A tryptophan on a strand stands out in this site, which is otherwise built from helices and loops. It belongs to the target, a protein catalogued under the name RNA signal recognition particle 4.5S RNA.

The target sequence is: MDKYIDGFLLCVPKANLETYKKMATHAEGIWREHGALDYREGVADDIDGEGFASFSAAAGAREGEVVVFAWILYPSKEARNSINAKVMSDPRLAEMCCEGVFDVKRMCWGGFATLVGN

The starting design, a 91-residue minibinder, is: NEDAGLTEEEKEEIEEEIKEKLEEMSEEEVQEAVDEEKEEVIRNLLQILLRAVKKSGSKMLFKMLIGYMRQSGLLRKVLRIVRRAHKKHHN

The predicted pose of the binder on its target:
């Protein structure tokens, strides 16, 4: 069974980055406890170089925001569905939800089948 | 997949209807629907929806739960449950 990936692209106001990190750390614990193989969130550092399409444009970043690129790795698509069911049923999920930390409507989230790499 | 063939616009309409109907229901009415649901995953999802809509008011939590439902093909199923519960008390 090929591993499976959830990918995320979002914009976090710079002033909220510390709060976002606390939320993300809490989320990481929940996902890993339910069986995610890996959980990573990267904050933009060296993006939008000349000659490439813009991560900032793709994410819809506005002045004062930083782009976050994140992913969760799962043992299979079936496991991803099962793990996400458990995570979304976990009462601790409500502790992630600080109102106004970032604009959820601009967040990208989707599943990717592994093309290369197991 | 019950959600096969839904357009993005239809999914957004379902999302809004779920929110509107839950907002019209009392916490007790939503809890009754939660308690009646036999599938553990669906029951737990409804419980967190109750928290998001009736207790915390967290837009972030609601959006994450909707995202999960869209990815899992659960939009129509949850809508049916919410419609049935709403109709029991409000129609």
């Amino acid at each position: 069974m090929d591993k499976y990936i959830d990918g995320f692209l979002l914009c976090v106001p710079k002033a909220n980055l510390e709060t976002y990190k606390k939320m993300a750390t809490h989320a990481e614990g929940i996902w890993r406890e339910h069986g995610a193989l890996d959980y990573r969130e990267g904050v933009a550092d060296d993006i939008d170089g000349e000659g490439f399409a813009s991560f900032s444009a793709a994410a819809g970043a506005r002045e004062g925001e930083v782009v976050v690129f994140a992913w969760i790795l799962y043992p299979s698509k079936e496991a991803r569905n099962s793990i996400n069911a458990k995570v979304m049923s976990d009462p601790r999920l409500a502790e992630m939800c600080c109102e106004g930390v970032f604009d959820v409507k601009r967040m990208c989230w989707g599943g990717f089948a592994t093309l290369v790499g197991n | 997949n019950e959600d096969a063939g839904l357009t993005e616009e239809e999914k957004e309409e379902i999302e809004e209807e779920i929110k509107e109907k839950l907002e019209e229901m009392s916490e007790e009415e939503v809890q009754e629907a939660v308690d009646e649901e036999k599938e553990e995953v669906i029951r737990n999802l409804l419980q967190i929806l109750l928290r998001a809509v009736k207790k915390s008011g967290s837009k972030m939590l609601f959006k994450m739960l909707i995202g999960y439902m869209r990815q899992s093909g659960l939009l129509r199923k949850v809508l049916r449950i919410v419609r049935r519960a709403h109709k029991k008390h409000h129609n």

Every structure here is computed, and every effect comes from comparing modelled interfaces, with nothing measured. Each step makes one or more substitutions in the incumbent, the best binder so far. The starting design cannot be placed on the target with confidence.

What does L65F do in the binder's fourth helix?

It is favored by the calculation and gives a new incumbent. The binder now takes a definite position, with its Phe65 against the target's Met88. An aromatic ring plausibly offers that flexible, nonpolar side chain a broad surface to rest on.

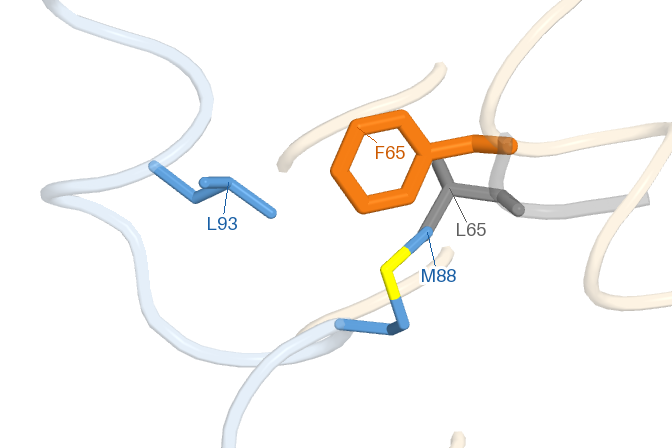
L65F beside target Met88 and Leu93, with the old side chain gray, the new one orange and target residues blue. These views use one predicted model apiece and draw its polar contacts as dashes; the text goes by what most predictions agree on, which may be fewer bonds.

How does R51Y/I66A fare?

The pair is strongly disfavored and is dropped. In the incumbent, Arg51 of the third helix grazes target Pro91, Ala94 and Glu95, while binder Ile66 has no lasting contact with the target. The variant cannot be placed reliably. Losing a positive charge near a glutamate could matter, as could thinning the binder's own packing.

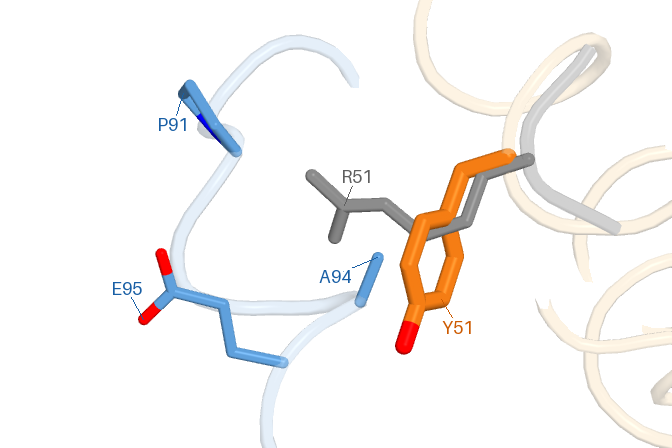
R51Y near target Pro91, Ala94 and Glu95.

What happens when Y68F removes a hydroxyl from the fourth helix?

Binding is predicted to diminish, so tyrosine stays. Binder Tyr68 lies against target Asn84, Met88 and Trp109, and with phenylalanine the binder's position becomes uncertain. The hydroxyl makes no identified hydrogen bond here, so the contacts leave the loss unexplained.

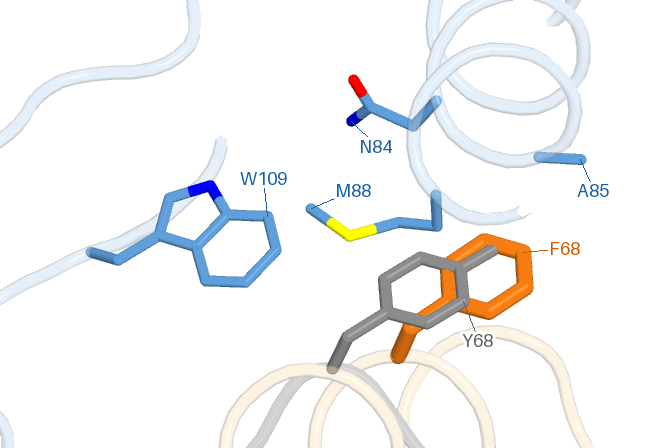
Y68F among target Asn84, Ala85, Met88 and Trp109.

And V41L/L45A, on neighboring turns of the third helix?

The calculation disfavors this step, and the incumbent stands. Binder Val41 rests on target Ala85 and binder Leu45 skims target Met88, whereas the variant finds no dependable placement. Enlarging one side chain while shrinking the other may make this helix face fit less evenly.

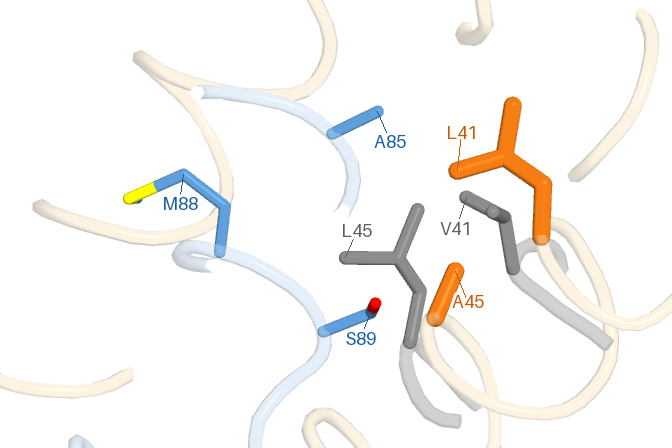
V41L/L45A laid onto the earlier design's pose, with target Ala85, Met88 and Ser89.

What comes of shrinking two side chains with I48A/F65V?

This is predicted to boost binding greatly, and both substitutions are carried forward. Binder Ile48 lies on target Ser89 and Ala94, while its replacement sits on Met88 and Ser89. Binder Val65 keeps the contact with target Met88. Elsewhere, binder Glu40 gains a hydrogen bond to target Ser82 and a salt bridge to Lys86, and binder Val41 reaches target Asn81, although binder Asn44 leaves target Ser89. Smaller side chains may let the helices settle closer, but the credit cannot be divided between them.

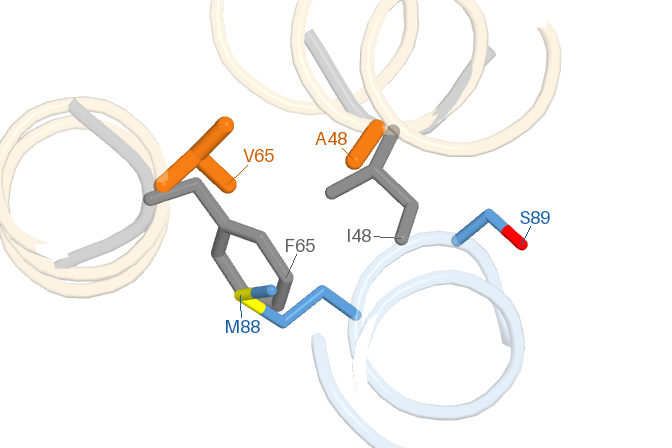
I48A/F65V at target Met88 and Ser89, with the old binder laid onto the new pose.

Where does L61Q/Q71F lead?

It leads to a large predicted loss of binding and is discarded. Binder Leu61 gives up its nonpolar contact with target Ala94, and the glutamine hydrogen-bonds to the backbone of target Met88. Binder Phe71 leans on target Trp109 and Gly110, which Gln71 only brushes. Binder Arg51 and Met60 also lose touch with target Ala94 and Cys97, respectively. A polar amide in nonpolar surroundings is one possible cause.

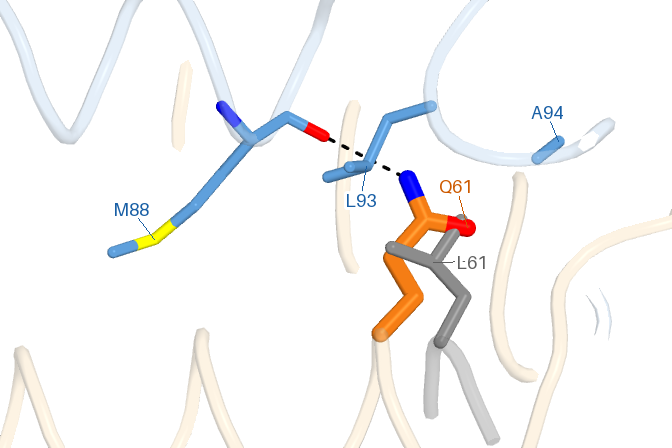
L61Q with target Met88, Leu93 and Ala94.

What does Y68F do in the present incumbent?

The prediction hardly moves, and Tyr68 is retained. Phenylalanine keeps the ring's contacts with target Arg80, Asn84, Met88 and Trp109, and touches Asn81 without the former hydrogen bond. New contacts from binder Leu61 and Met64 to target Met88 may compensate. The same substitution can thus cost something in one background and little in another.

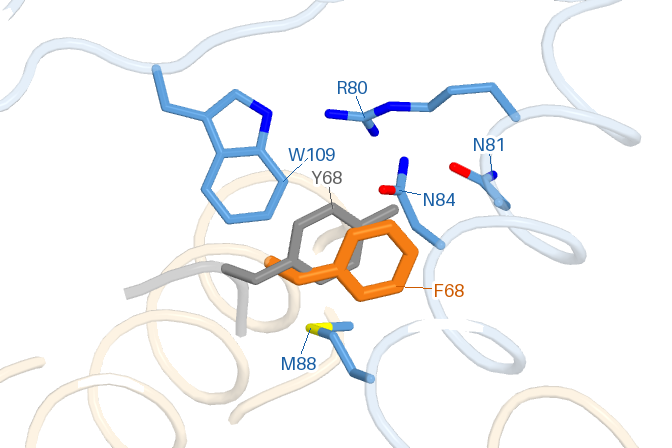
Y68F surrounded by target Arg80, Asn81, Asn84, Met88 and Trp109.

How is A48R/Y68A judged?

The calculation disfavors it heavily, and neither change is kept. Binder Arg48 reaches target Ala94 and hydrogen-bonds to the backbone of Ser89, while binder Ala68 retains only target Met88. The binder shifts, and its Glu40 and Val41 lose their partners. Renewed bulk at 48, the missing ring at 68, or both could be responsible.

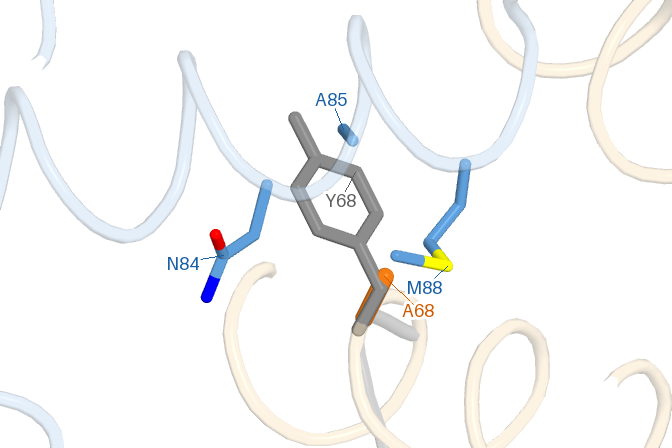
Y68A by target Asn84, Ala85 and Met88, with the old binder laid onto the new pose.

What about L45I/Q71N?

Predicted binding falls sharply, leaving the incumbent in place. Binder Ile45 touches target Ala85 as leucine does, and binder Asn71 only grazes target Trp109 and Gly110. These local contacts explain little, though farther off binder Glu40 and Val41 again come away from the target.

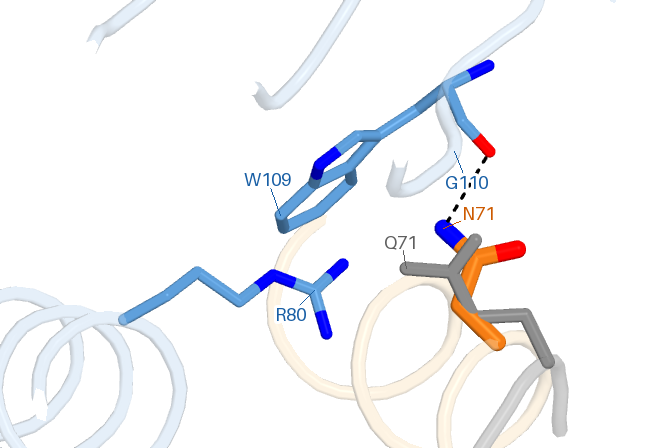
Q71N near target Arg80, Trp109 and Gly110.

What follows from M60R, near the beginning of the fourth helix?

It is predicted to diminish binding greatly and is set aside. Binder Met60 nestles among target Met23, Cys97, Phe102 and Val104. Arginine keeps the main-chain hydrogen bond to target Glu99 and adds one to the backbone of Leu93, but of that nonpolar cluster it touches only Val104. A charged group appears poorly suited to this pocket.

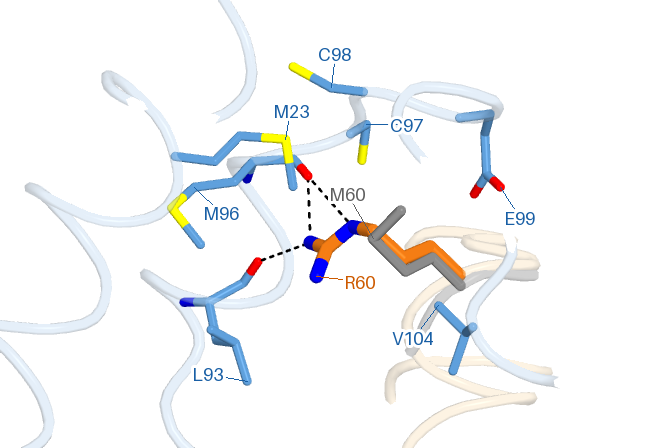
M60R with target Met23, Leu93, Cys97, Glu99 and Val104.

And an aromatic ring in the same place, M60Y?

This too is strongly disfavored, so methionine remains. The tyrosine lies on target Cys98 and Val104, away from Met23, Cys97 and Phe102, and binder Ser58 and Lys59 lose their hydrogen bonds to target Glu99. Taken with arginine, this suggests that the pocket prefers a chain that is both flexible and nonpolar.

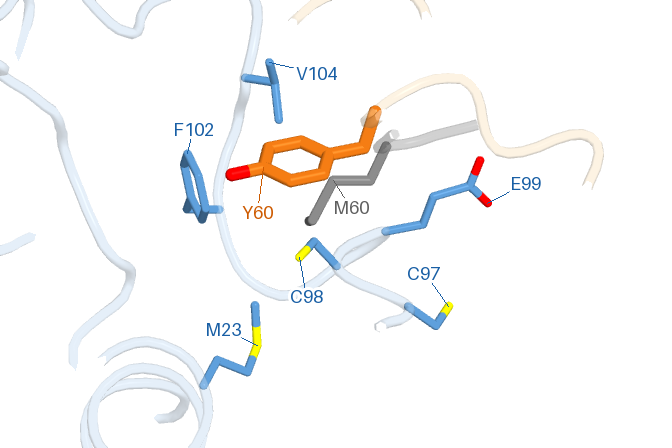
M60Y with target Met23, Cys97, Cys98, Glu99, Phe102 and Val104.

How does E40D/L61M compare?

It comes out about level and is not adopted. The binder's shorter Asp40 loses the bonds to target Ser82 and Lys86, while its Met61 extends from target Ala94 to Leu93 and Cys97 as well. A loss and a gain may cancel, or both may be minor.

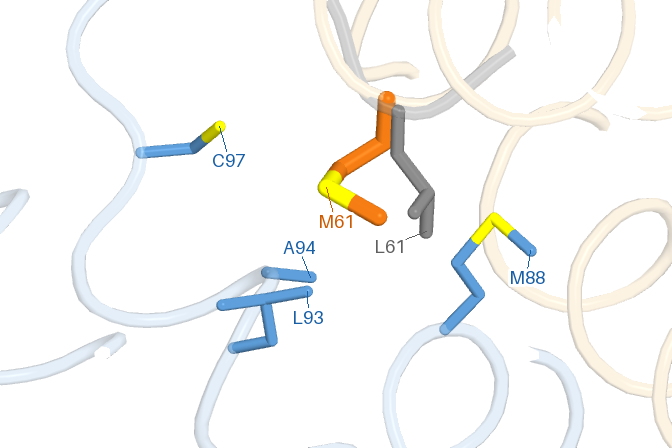
L61M beside target Met88, Leu93, Ala94 and Cys97.

What if Y68E puts an acid in place of the ring?

Predicted binding is essentially unchanged, and the incumbent keeps tyrosine. Binder Glu68 forms a salt bridge with target Arg80, hydrogen-bonds to Asn84 and still touches Met88. These polar bonds may offset the lost contact with target Trp109. Binder Glu40 and Val41 also disengage, which suggests that their contacts are not indispensable.

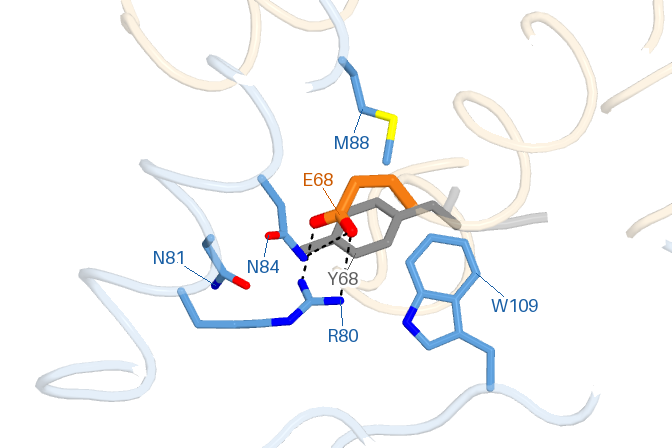
Y68E among target Arg80, Asn81, Asn84, Met88 and Trp109.

What does Q71N do by itself?

The calculation favors it, and it joins the incumbent. Where binder Gln71 only skims the target, the shorter Asn71 hydrogen-bonds to the backbone of target Trp109, probably because its amide is better positioned. Binder Tyr68 switches its hydrogen bond from target Asn81 to Asn84. The earlier loss with L45I/Q71N therefore points to the beta-branched isoleucine, alone or in combination.

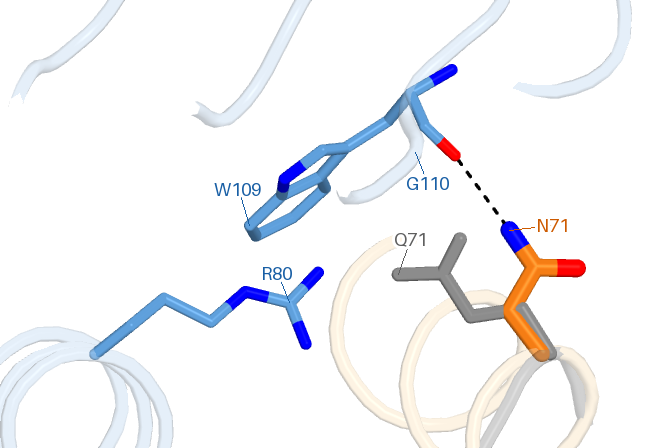
Q71N alongside target Arg80, Trp109 and Gly110.

What is the effect of N44E in the third helix?

It is neither favored nor disfavored, so asparagine stays. Binder Glu44 keeps the contacts with target Ala85 and Lys86 and adds a hydrogen bond to Ser89. Such a bond may do little more than replace one with water.

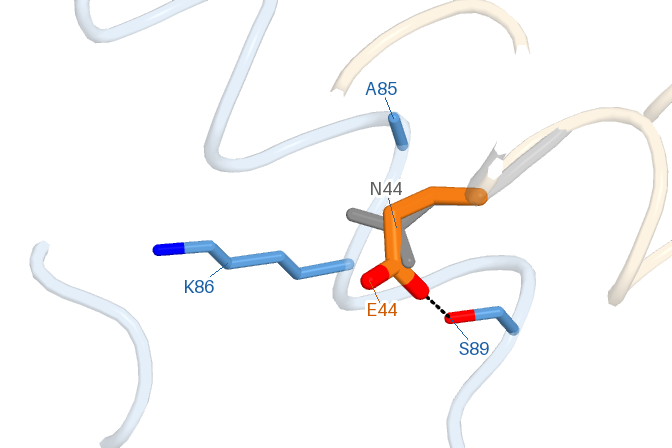
N44E next to target Ala85, Lys86 and Ser89.

How does the design respond to L45M/L61R?

Binding is predicted to diminish steeply, and the pair is rejected. The binder's Leu45 and Leu61 rest on target Ala85 and Ala94, respectively, and the variant has no trustworthy placement. A charge facing alanine is a plausible culprit, but the methionine cannot be cleared.

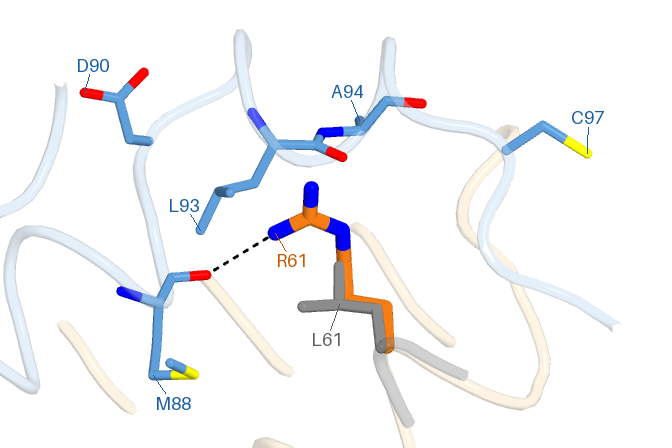
L61R near target Met88, Asp90, Leu93, Ala94 and Cys97.

What results from E40Q/L45S?

The step is strongly disfavored and goes no further. Neither new side chain holds on to the target, so the bonds to its Ser82 and Lys86 vanish along with leucine's contact on its Ala85. Binder Tyr68 also loses its hydrogen bond to target Asn84. Since other variants shed the bonds of binder Glu40 at little net cost, the lost leucine seems the likelier cause.

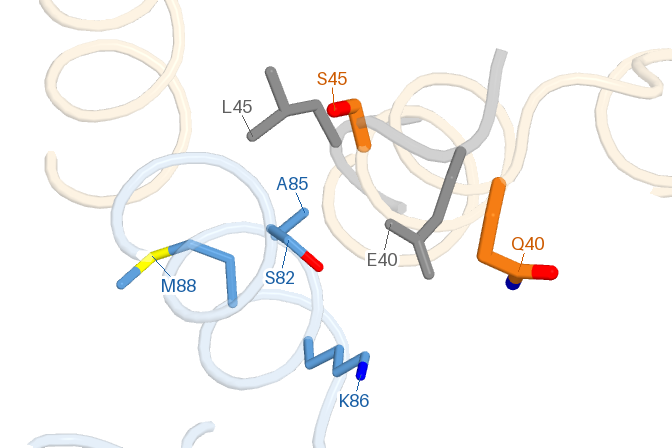
E40Q/L45S facing target Ser82, Ala85, Lys86 and Met88.

And R51P/V65K?

The calculation disfavors it by a wide margin, and the incumbent holds. Binder Arg51 lies along target Pro91 and Ala94, and binder Val65 against target Met88, but the variant's position cannot be settled. Proline may distort the third helix, and lysine brings charge to a nonpolar contact. Either might suffice.

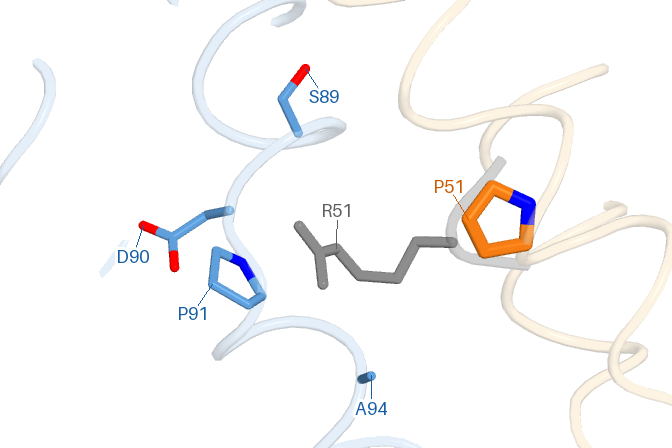
R51P by target Ser89, Asp90, Pro91 and Ala94.

What happens when A48G takes away a methyl group?

It makes no appreciable difference to the prediction, and alanine is kept. Binder Gly48 only brushes target Met88 and Ser89, but binder Leu45 now reaches that methionine, perhaps making up for the lost contact.

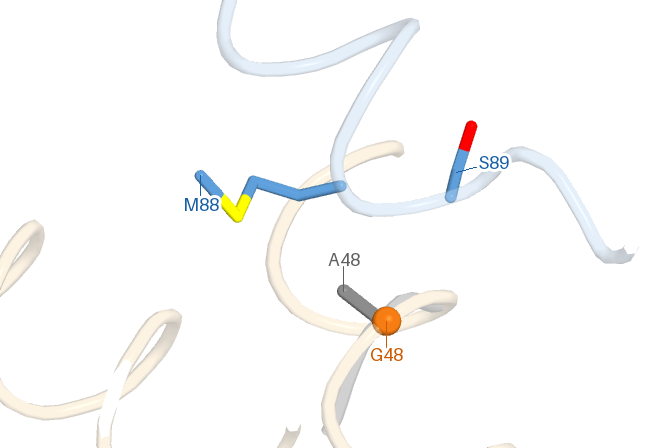
A48G opposite target Met88 and Ser89.

Which design comes out best overall?

It carries I48A/L65V/Q71N relative to the start, with position 65 passing through phenylalanine. It is predicted to bind far better than the starting design, and its interface is modelled with confidence.

Its sequence is: NEDAGLTEEEKEEIEEEIKEKLEEMSEEEVQEAVDEEKEEVIRNLLQALLRAVKKSGSKMLFKMVIGYMRNSGLLRKVLRIVRRAHKKHHN

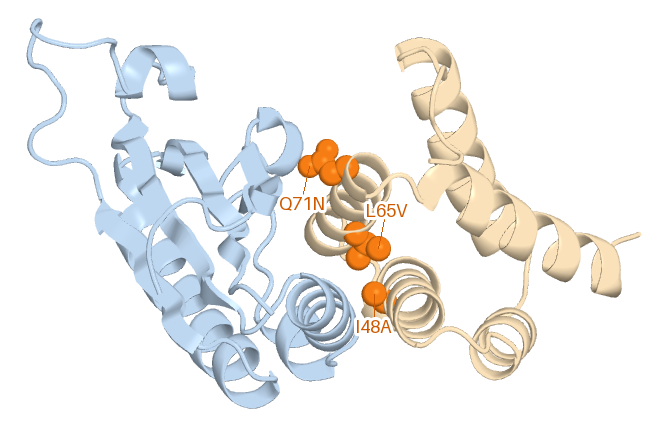
The whole final complex, with the target pale blue, the binder pale orange and the side chains that differ from the start as orange spheres.

What, then, does this target want from a binder?

The predictions favor two helices with compact side chains against target Met88: alanine or glycine at binder position 48, together with valine at 65. They favor methionine at 60 for the pocket lined by target Met23, Cys97, Phe102 and Val104. Leucine at binder position 45 and leucine or methionine at 61 appear to suit target Ala85 and Ala94, though that evidence comes from paired substitutions.

Among the binder's polar contacts, asparagine at 71 is favored, bonding to the backbone of target Trp109. Once Ala48 and Val65 are in place, binder position 68 accepts an aromatic ring or a glutamate that pairs with target Arg80. The bonds from binder positions 40 and 44 seem more negotiable.

The predictions argue most directly against arginine or tyrosine at binder position 60. Less certainly, because the changes come in pairs, they warn against bulk at 48, isoleucine or serine at 45, polar or charged groups at 61 and 65, alanine at 68, and proline within the third helix.